# Recognition of a bacterial helix-turn-helix protein by a nanobody

The target was a bacterial protein containing an HTH cro/C1-type domain, and the binder was a nanobody of 120 residues. All structures and binding outcomes described here were computed rather than measured.

Target sequence: MRKTKETHTFDFRPLGLAIREARERAGLSRNDLGDKVFYGERHIADIENTGSHPSFQLFHDLVTMFNISVDEYFYPEKKIAKSTTRRQIETSLDLLSDSELKIIQGTIDGILNSRESKK

Starting nanobody: QVQLQESGGGLVQAGGSLRLSCAASGSGLRYYMFGWYRQAPGKEREQVAGIFADGSTRYADSVKGRFTISRDNDTVYLQMNSLKPEDTAVYYCAAWLPGVLLRRRPYDYWGQGTQVTVSS

Structure prediction before any mutation:
């Protein structure tokens, strides 16, 4: 029986996609993001599209600037204190007025009420 | 809504120092990242220094070791030492907030600029 060779490399593609989505949500081109982190557009594209591993410094800069939860990708089976979505929601809420927050409250109420109908 | 006002520009001799200030106002400023950009006549605007929300800093190679960005509450500073004639430009403070959920919104705010002139 032939033994297959195993390779263990960290799959950066999910983090690369999270970075791409965050950049697009921010309205930044790859040139714009590269300028803000002092890297070239091609390097940003390689990280986002092919899962090329960034340097640790660039990785730190990208995940902290976009509030990306790294635990979500390193420990997917563990309970995460705050997901990327939760981090971004919390920051966004601090930017809203009281009247805008009432709209958010209505959405939350609607979601919770929907659970009572066991959809 | 972020408003930025630069100050501290002027004329300085090569080898000298200047300290630029950027007074920021608006809501949610603690989440914003700040940067200093410069634009010389006929050149593209370039970022020379950035400060992230966690206080970490980054610099363009052309200014490393000479420029220091720092932040004290809602005021951002650029300490410029060992100035060279090629540092002559209009310097702009910029703020941006990329880590929010909202889909399409302005993420860059700019001051009106302050002139720095370095004579030889």
């Amino acid at each position: 029986m032939r033994k297959t060779k195993e390779t263990h490399t960290f799959d950066f593609r999910p983090l690369g996609l999270a970075i791409r989505e965050a950049r697009e949500r921010a309205g930044l081109s790859r040139n714009d993001l590269g300028d803000k982190v002092f890297y070239g557009e091609r390097h940003i594209a390689d990280i986002e599209n092919t899962g090329s591993h960034p340097s640790f410094q660039l990785f730190h800069d990208l995940v902290t600037m976009f509030n990306i939860s790294v635990d979500e990708y390193f420990y997917p089976e563990k309970k995460i204190a705050k997901s990327t979505t939760r981090r971004q929601i919390e920051t966004s809420l601090d930017l809203l007025s009281d009247s805008e927050l009432k709209i958010i409250q209505g959405t939350i109420d609607g979601i919770l009420n929907s659970r009572e109908s066991k959809k | 809504q972020v408003q930025l006002q630069e100050s501290g520009g002027g004329l300085v001799q090569a080898g000298g120092s200047l300290r630029l200030s950027c007074a920021a106002s608006g809501s949610g400023l603690r989440y914003y990242m700040f940067g200093w950009y410069r634009q010389a006549p006929g050149k593209e605007r370039e970022q020379v220094a950035g400060i992230f929300a966690d206080g970490s800093t980054r610099y363009a190679d052309s200014v490393k070791g000479r420029f220091t960005i720092s932040r004290d509450n809602d005021t951002v500073y650029l300490q410029m030492n060992s100035l060279k004639p090629e540092d002559t430009a209009v310097y702009y403070c910029a703020a941006w907030l990329p880590g929010v959920l909202l889909r399409r919104r302005p993420y860059d705010y700019w001051g009106q600029g302050t002139q720095v002139t370095v004579s030889s």

Residues are numbered sequentially along each chain, not by an antibody convention.

The starting design engaged a largely helical surface with all three binding loops. In CDR1, Arg30 formed a salt bridge with target Asp94, Tyr31 hydrogen-bonded to the same residue while resting on target Thr91, and Met33 met target Met65. In CDR2, Phe52 lay over target Asp61 and Met65, Asp54 hydrogen-bonded to target His60, and Arg58 paired with target Asp61. CDR3 spread across the target from Arg25 and Lys36, over Met65 and Phe66, to the stretch from Gln88 to Leu95. From the framework, Tyr37 and Gln47 reached target Asp35 and Phe38, respectively.

Each mutant was made from the best design so far, the incumbent, and compared with it.

1. Arg58Thr greatly weakened predicted binding. The CDR2 arginine had lain against target Phe38 and Gln57 while forming its salt bridge with target Asp61. Threonine has neither the reach nor the charge to do this, which may explain why the mutant could not be placed reliably on the target. The starting design remained the incumbent.

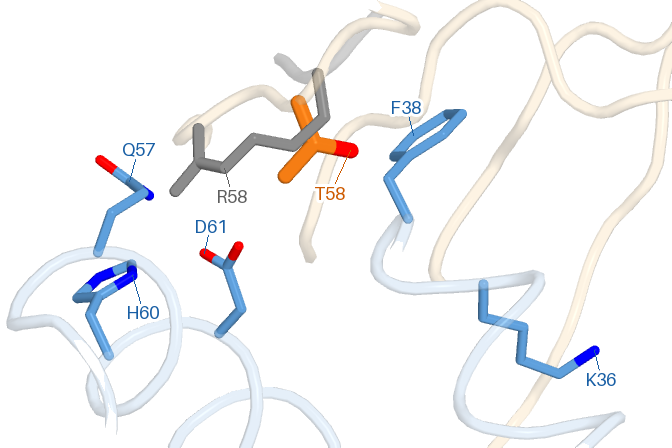
Arg58Thr is shown with the old side chain in gray, the new one in orange, and target Lys36, Phe38, Gln57, His60 and Asp61 in blue. Dashes in these pictures mark polar contacts in a single prediction; the description keeps to bonds found in a majority of the models.

2. Computed affinity following Arg30Ser + Val100Asp turned out lower, and the pair was dropped. Serine removed the CDR1 charge that had paired with target Asp94, while aspartate put a carboxylate where the CDR3 valine had touched target Thr91. Either could have been costly, but no dependable model of the complex emerged.

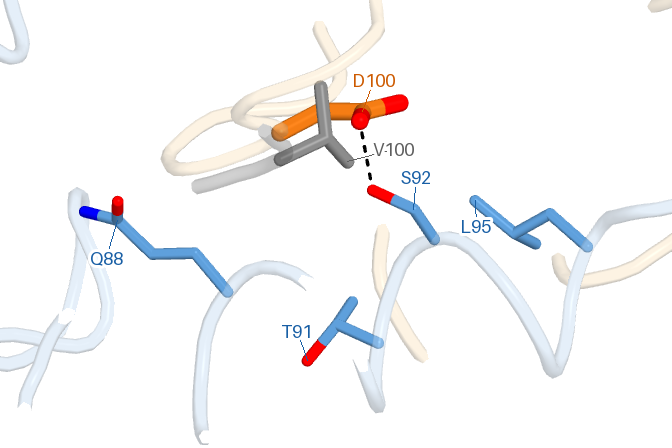
Val100Asp is shown with target Gln88, Thr91, Ser92 and Leu95.

3. In silico, Gly99Leu + Leu101Pro raised affinity for the target. In CDR3, Gly99 had offered a backbone hydrogen bond to target Asn67, whereas leucine settled against target Phe66 and Thr91. Proline gave up Leu101's contacts with target Gln88, Ile89 and Ser92 and found no steady partner. The new nonpolar packing plausibly outweighed those losses, although proline may also have helped by stiffening the loop. Both replacements were carried forward.

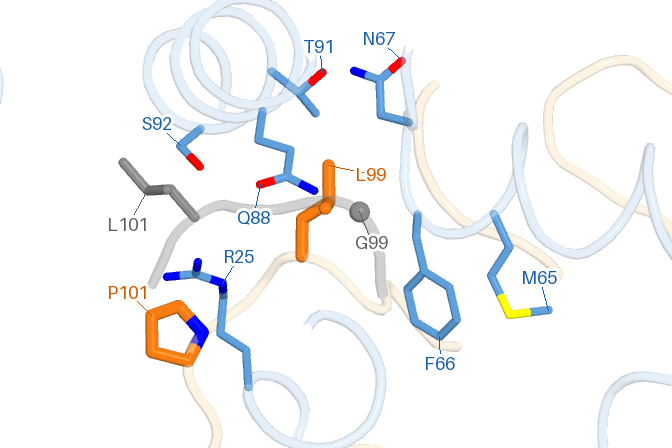
Gly99Leu + Leu101Pro is shown with target Arg25, Met65, Phe66, Asn67, Gln88, Thr91 and Ser92.

4. With Ser56Gly, the binder was expected to bind about as tightly. The CDR2 serine had only grazed target His60 and Asp61, so little was apparently lost when glycine made no lasting contact. Binder Trp96 gained packing against target Leu28 and Met65 without evident net benefit. The incumbent kept its serine.

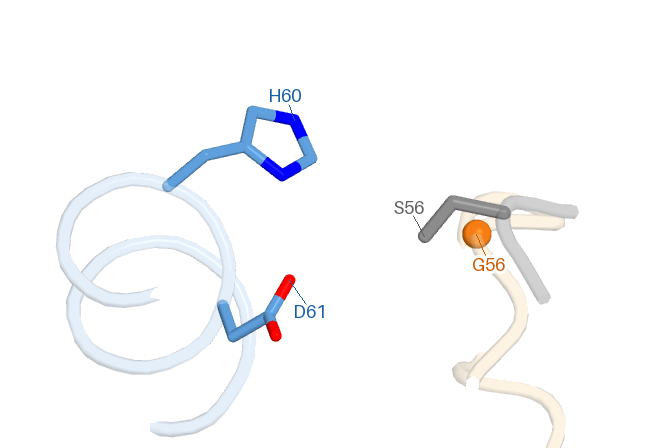
Ser56Gly is shown beside target His60 and Asp61.

5. Tyr31Arg + Tyr107Phe seemed to hurt modelled binding severely. Tyr31 had covered target Thr91, Asp94 and Leu95 and hydrogen-bonded to the aspartate, while Tyr107 of CDR3 by now lay against target Leu28 and Lys36. Phenylalanine preserves an aromatic ring and arginine does not, making position 31 the likelier source of trouble. The replacements were not separated, however, and the mutant had no convincing binding mode. Neither was kept.

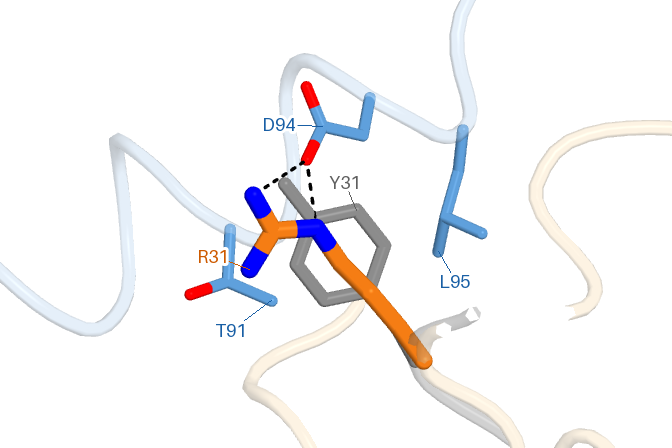
Tyr31Arg is shown with target Thr91, Asp94 and Leu95.

6. For Phe52Leu + Arg58Val + Tyr59Gly, the prediction was that binding deteriorated. Within CDR2, Phe52 had spanned target Val37, Asp61 and Met65, of which leucine reached only Asp61. Valine still met target Phe38 but lost the arginine's salt bridge, and position 59 stayed marginal. The nanobody shifted, and its Tyr37 lost the hydrogen bond to target Asp35. The smaller side chains probably left this surface underfilled, and the incumbent stood.

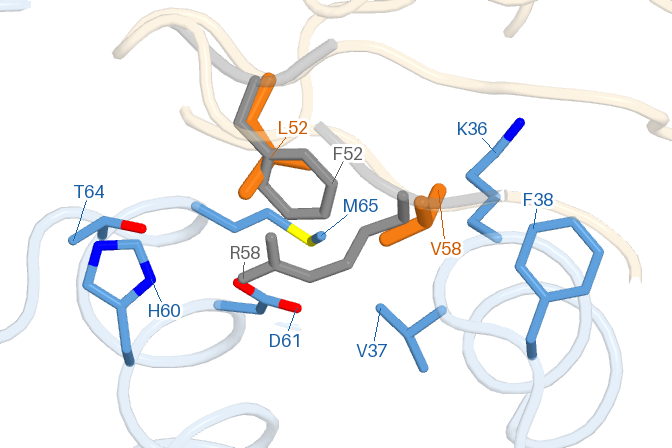
Phe52Leu + Arg58Val is shown with target Lys36, Val37, Phe38, His60, Asp61, Thr64 and Met65.

7. Arg58Ser + Leu99Val sharply weakened predicted binding and was discarded. Serine could not replace the salt bridge to target Asp61, and valine may have been too short to span target Phe66 and Thr91 as leucine had. No trustworthy complex was obtained. Given the earlier result with Arg58Thr, losing the arginine might have been enough by itself.

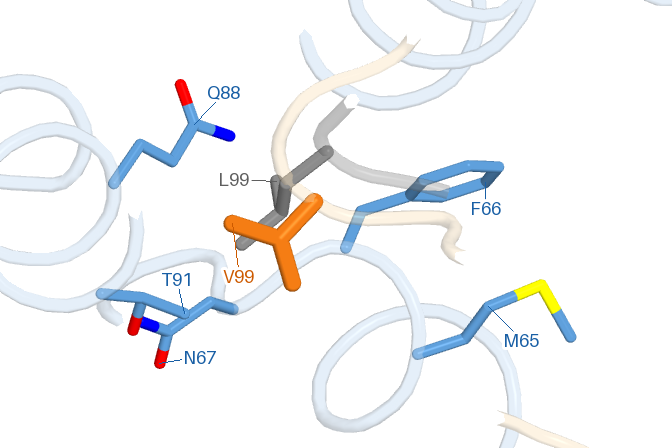
Leu99Val is shown with target Met65, Phe66, Asn67, Gln88 and Thr91.

8. Modelled affinity following Gly50Ala + Asp108Ile came out lower. The added methyl group in CDR2 rested on target Phe38, and binder Trp96 gained contact with target Leu28 and Met65. In CDR3, however, isoleucine merely brushed target Lys36, with which the aspartate had formed a salt bridge. The lost charge pairing or crowding at position 50 could have been responsible, and neither replacement was retained.

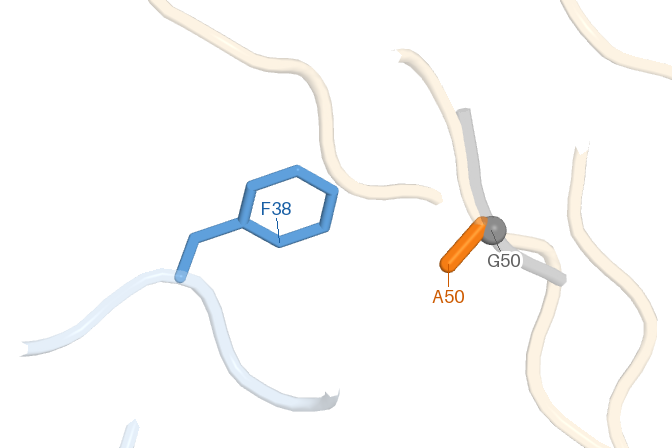
Gly50Ala is shown beside target Phe38.

9. In silico, Pro98Asn + Leu99Ile lowered affinity drastically. These CDR3 neighbors had together covered target Met65, Phe66 and Thr91. Asparagine is more polar and flexible than proline, and isoleucine branches closer to the backbone than leucine, so the loop may no longer have fitted this largely hydrophobic patch. The mutant's placement was too uncertain to confirm that, and the incumbent was unchanged.

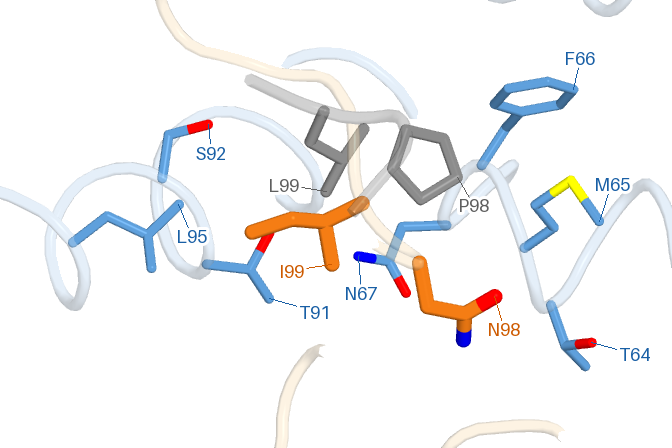
Pro98Asn + Leu99Ile is shown with target Thr64, Met65, Phe66, Asn67, Thr91, Ser92 and Leu95.

10. With Tyr31Asp + Asp54Gln, the binder was expected to bind less tightly. The tyrosine's packing and hydrogen bond gave way to a negative charge close to target Asp94, a probable source of repulsion. In CDR2, position 54 exchanged its hydrogen bond to target His60 for contact with target Thr64. New hydrogen bonds from binder Ser56 and Arg58, to target Asp61 and the backbone of target Val37, apparently did not compensate. The pair was set aside.

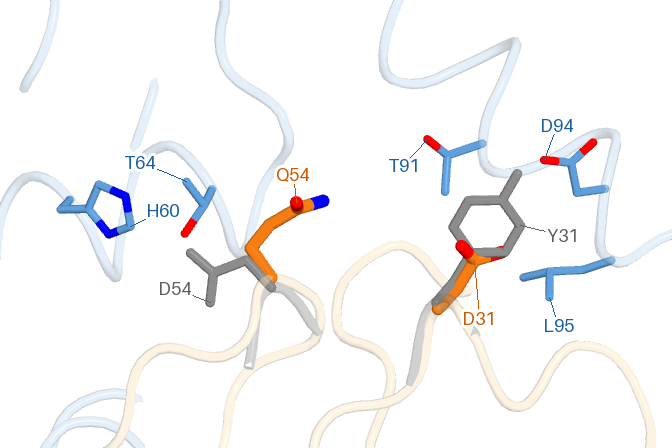
Tyr31Asp + Asp54Gln is shown with target His60, Thr64, Thr91, Asp94 and Leu95.

11. Gly28Ser seemed to matter little for predicted binding. The CDR1 glycine had scarcely reached target Leu95, whereas serine hydrogen-bonded to the backbone of target Asp94. Binder Met33 and Trp96 gained packing, but binder Tyr37 lost its bond to target Asp35. Gains and losses may have cancelled, and the serine was not adopted.

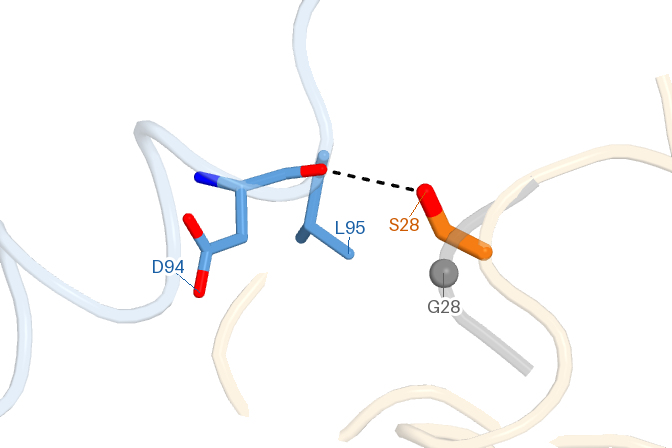
Gly28Ser is shown with target Asp94 and Leu95.

12. For Gly28Asn, the computed result was that binding improved. Asparagine lay against target Leu95, and binder Ala60 in the framework came into contact with target Phe38. Since serine's hydrogen bond had brought no net gain, the advantage plausibly came from a side chain long enough to pack against the leucine. This mutant became the incumbent.

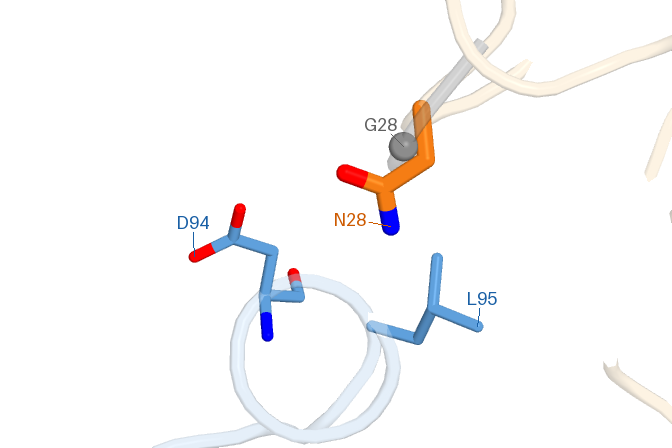
Gly28Asn is shown with target Asp94 and Leu95.

13. Asp54Thr + Trp96Phe improved predicted binding. Threonine traded the hydrogen bond to target His60 for packing against target Thr64. In CDR3, the smaller ring kept hold of target Leu28 and Lys36 but no longer reached target Met65. Binder Ser56 gained hydrogen bonds to target Gln57 and Asp61, and binder Arg58 met target Val37. Removing a negative charge near target Asp61 may have let CDR2 sit more snugly, though neither replacement was tested alone. Both were kept.

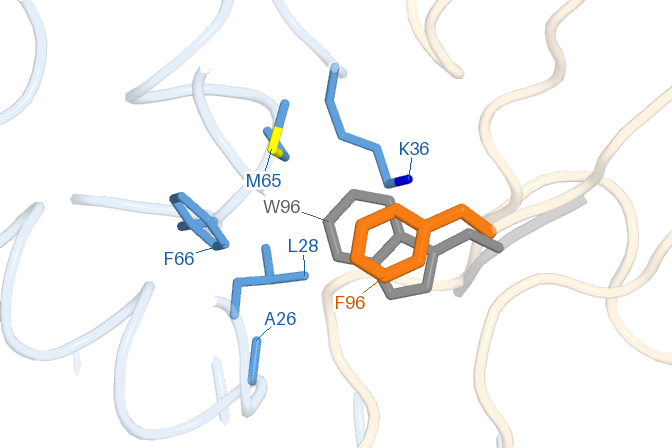
Trp96Phe is shown with target Ala26, Leu28, Lys36, Met65 and Phe66.

14. Computed affinity following Phe52Ile + Pro98Ser turned out far lower. Isoleucine only skimmed target Asp61 and Thr64, in place of the ring's broad contact. Serine touched target Met65 and hydrogen-bonded to its backbone, but lacked proline's contact with target Phe66. Binder Arg58 also lost contacts with target Gln57 and Leu58. A new polar bond was seemingly a poor exchange for ring packing, and the mutant was dropped.

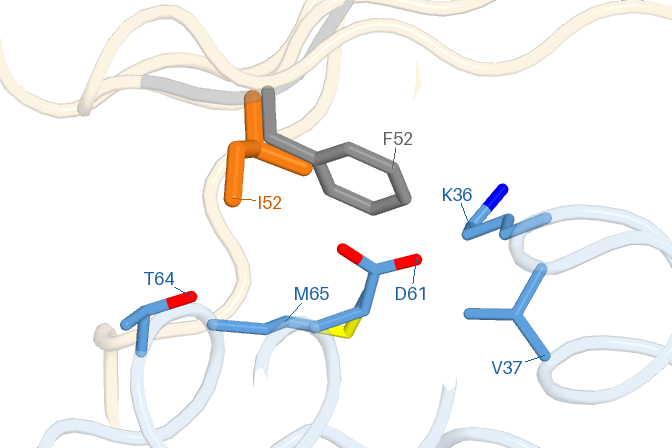
Phe52Ile is shown with target Lys36, Val37, Asp61, Thr64 and Met65.

15. In silico, Tyr59Lys + Arg105Tyr + Tyr107Asn raised affinity. Tyr107 no longer had a steady partner in the incumbent, whereas asparagine hydrogen-bonded to target Lys36, which lost its salt bridge to binder Asp108. Position 59 still only grazed target Phe38, and position 105 had no lasting contact before or after. Elsewhere, binder Arg103 gained hydrogen bonds to the backbone of target Ala26, and binder Pro106 met target Asp32. The benefit may therefore have come from a resettling of CDR3. All three replacements were carried forward.

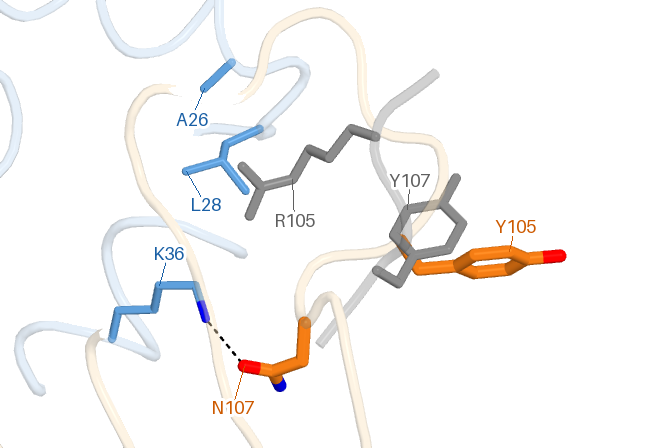
Arg105Tyr + Tyr107Asn is shown with target Ala26, Leu28 and Lys36.

16. With Met33Glu, the binder was expected to bind less tightly. Both CDR1 side chains lay against target Met65, but a carboxylate probably paid a price for shedding water beside that nonpolar partner. Binder Gln47 and Tyr105 gained contacts, while binder Arg58 and Arg103 lost hydrogen bonds to the target backbone. The methionine stayed.

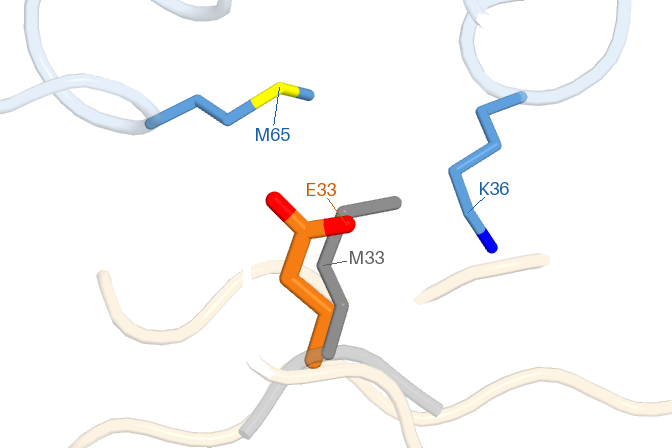
Met33Glu is shown with target Lys36 and Met65.

17. Gly50Leu + Ser56Ala + Phe96Leu seemed to hurt modelled binding greatly. Leu50 pressed against target Lys36 and Phe38, where glycine had made little contact. Alanine lost the hydrogen bonds to target Gln57 and Asp61, and Leu96 retained target Lys36 but not target Leu28. Binder Phe52 and Arg58 both left target Val37, suggesting that bulk at position 50 displaced CDR2, though the losses at 56 and 96 could also have contributed. None was kept.

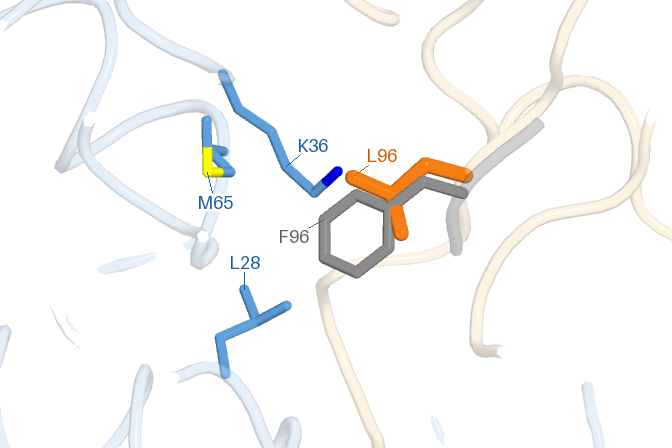
Phe96Leu is shown with target Leu28, Lys36 and Met65.

18. For Tyr31Ile + Leu97Arg + Leu99Gln, the prediction was that binding deteriorated severely. Isoleucine still met target Thr91 and Leu95 but lost target Asp94, and arginine in CDR3 hardly reached target Leu95, against which Leu97 had rested. Gln99 kept leucine's partners and added hydrogen bonds to target Thr91 and the backbone of target Met65. Although binder Arg104 gained a salt bridge to target Glu100, CDR3 lost its backbone pairing with target Arg25 and Ala26. The new polar contacts apparently could not offset the losses, and the incumbent stood.

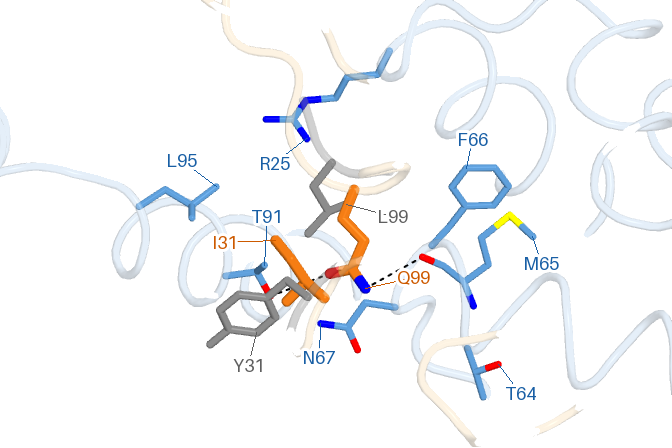
Tyr31Ile + Leu99Gln is shown with target Arg25, Thr64, Met65, Phe66, Asn67, Thr91 and Leu95.

The best design overall was mutant 15, which carried Gly28Asn + Asp54Thr + Tyr59Lys + Trp96Phe + Gly99Leu + Leu101Pro + Arg105Tyr + Tyr107Asn. It was predicted to bind far better than the starting design, and its interface was modelled with confidence.

Final nanobody: QVQLQESGGGLVQAGGSLRLSCAASGSNLRYYMFGWYRQAPGKEREQVAGIFATGSTRKADSVKGRFTISRDNDTVYLQMNSLKPEDTAVYYCAAFLPLVPLRRYPNDYWGQGTQVTVSS

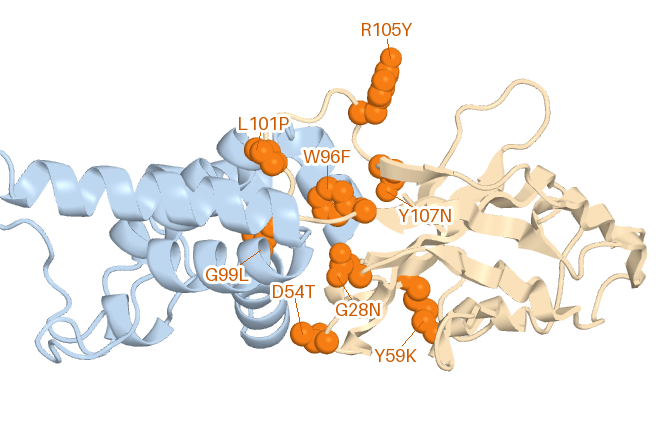
The whole final complex is shown with the target in pale blue, the binder in pale orange, and the side chains that differ from the start as orange spheres.

The predictions favored a binder that covered the target's Met65 and Phe66 with nonpolar side chains, supplied by Met33, Phe52, Pro98 and Leu99. Beside this patch they favored a long, positive side chain at binder position 58, where arginine both lay on target Phe38 and paired with target Asp61. Along the target helix bearing Thr91, Asp94 and Leu95, the preferred binder offered the ring and hydroxyl of Tyr31, supported by Asn28, Arg30 and Leu97. Near target Lys36 it presented aromatic Phe96 and hydrogen-bonding Asn107, and near target Thr64 the small, neutral Thr54, although these were favored only in combination with other replacements.

The predictions disfavored shortening binder Arg58 and placing a negative charge at binder position 33. Mutants that replaced Tyr31, Phe52, Pro98 or Leu99, or enlarged Gly50, also consistently fared worse, though always with other changes present. Added hydrogen bonds did not reliably help, and the favored designs kept the central nonpolar packing and the Arg58 salt bridge while refining the contacts around them.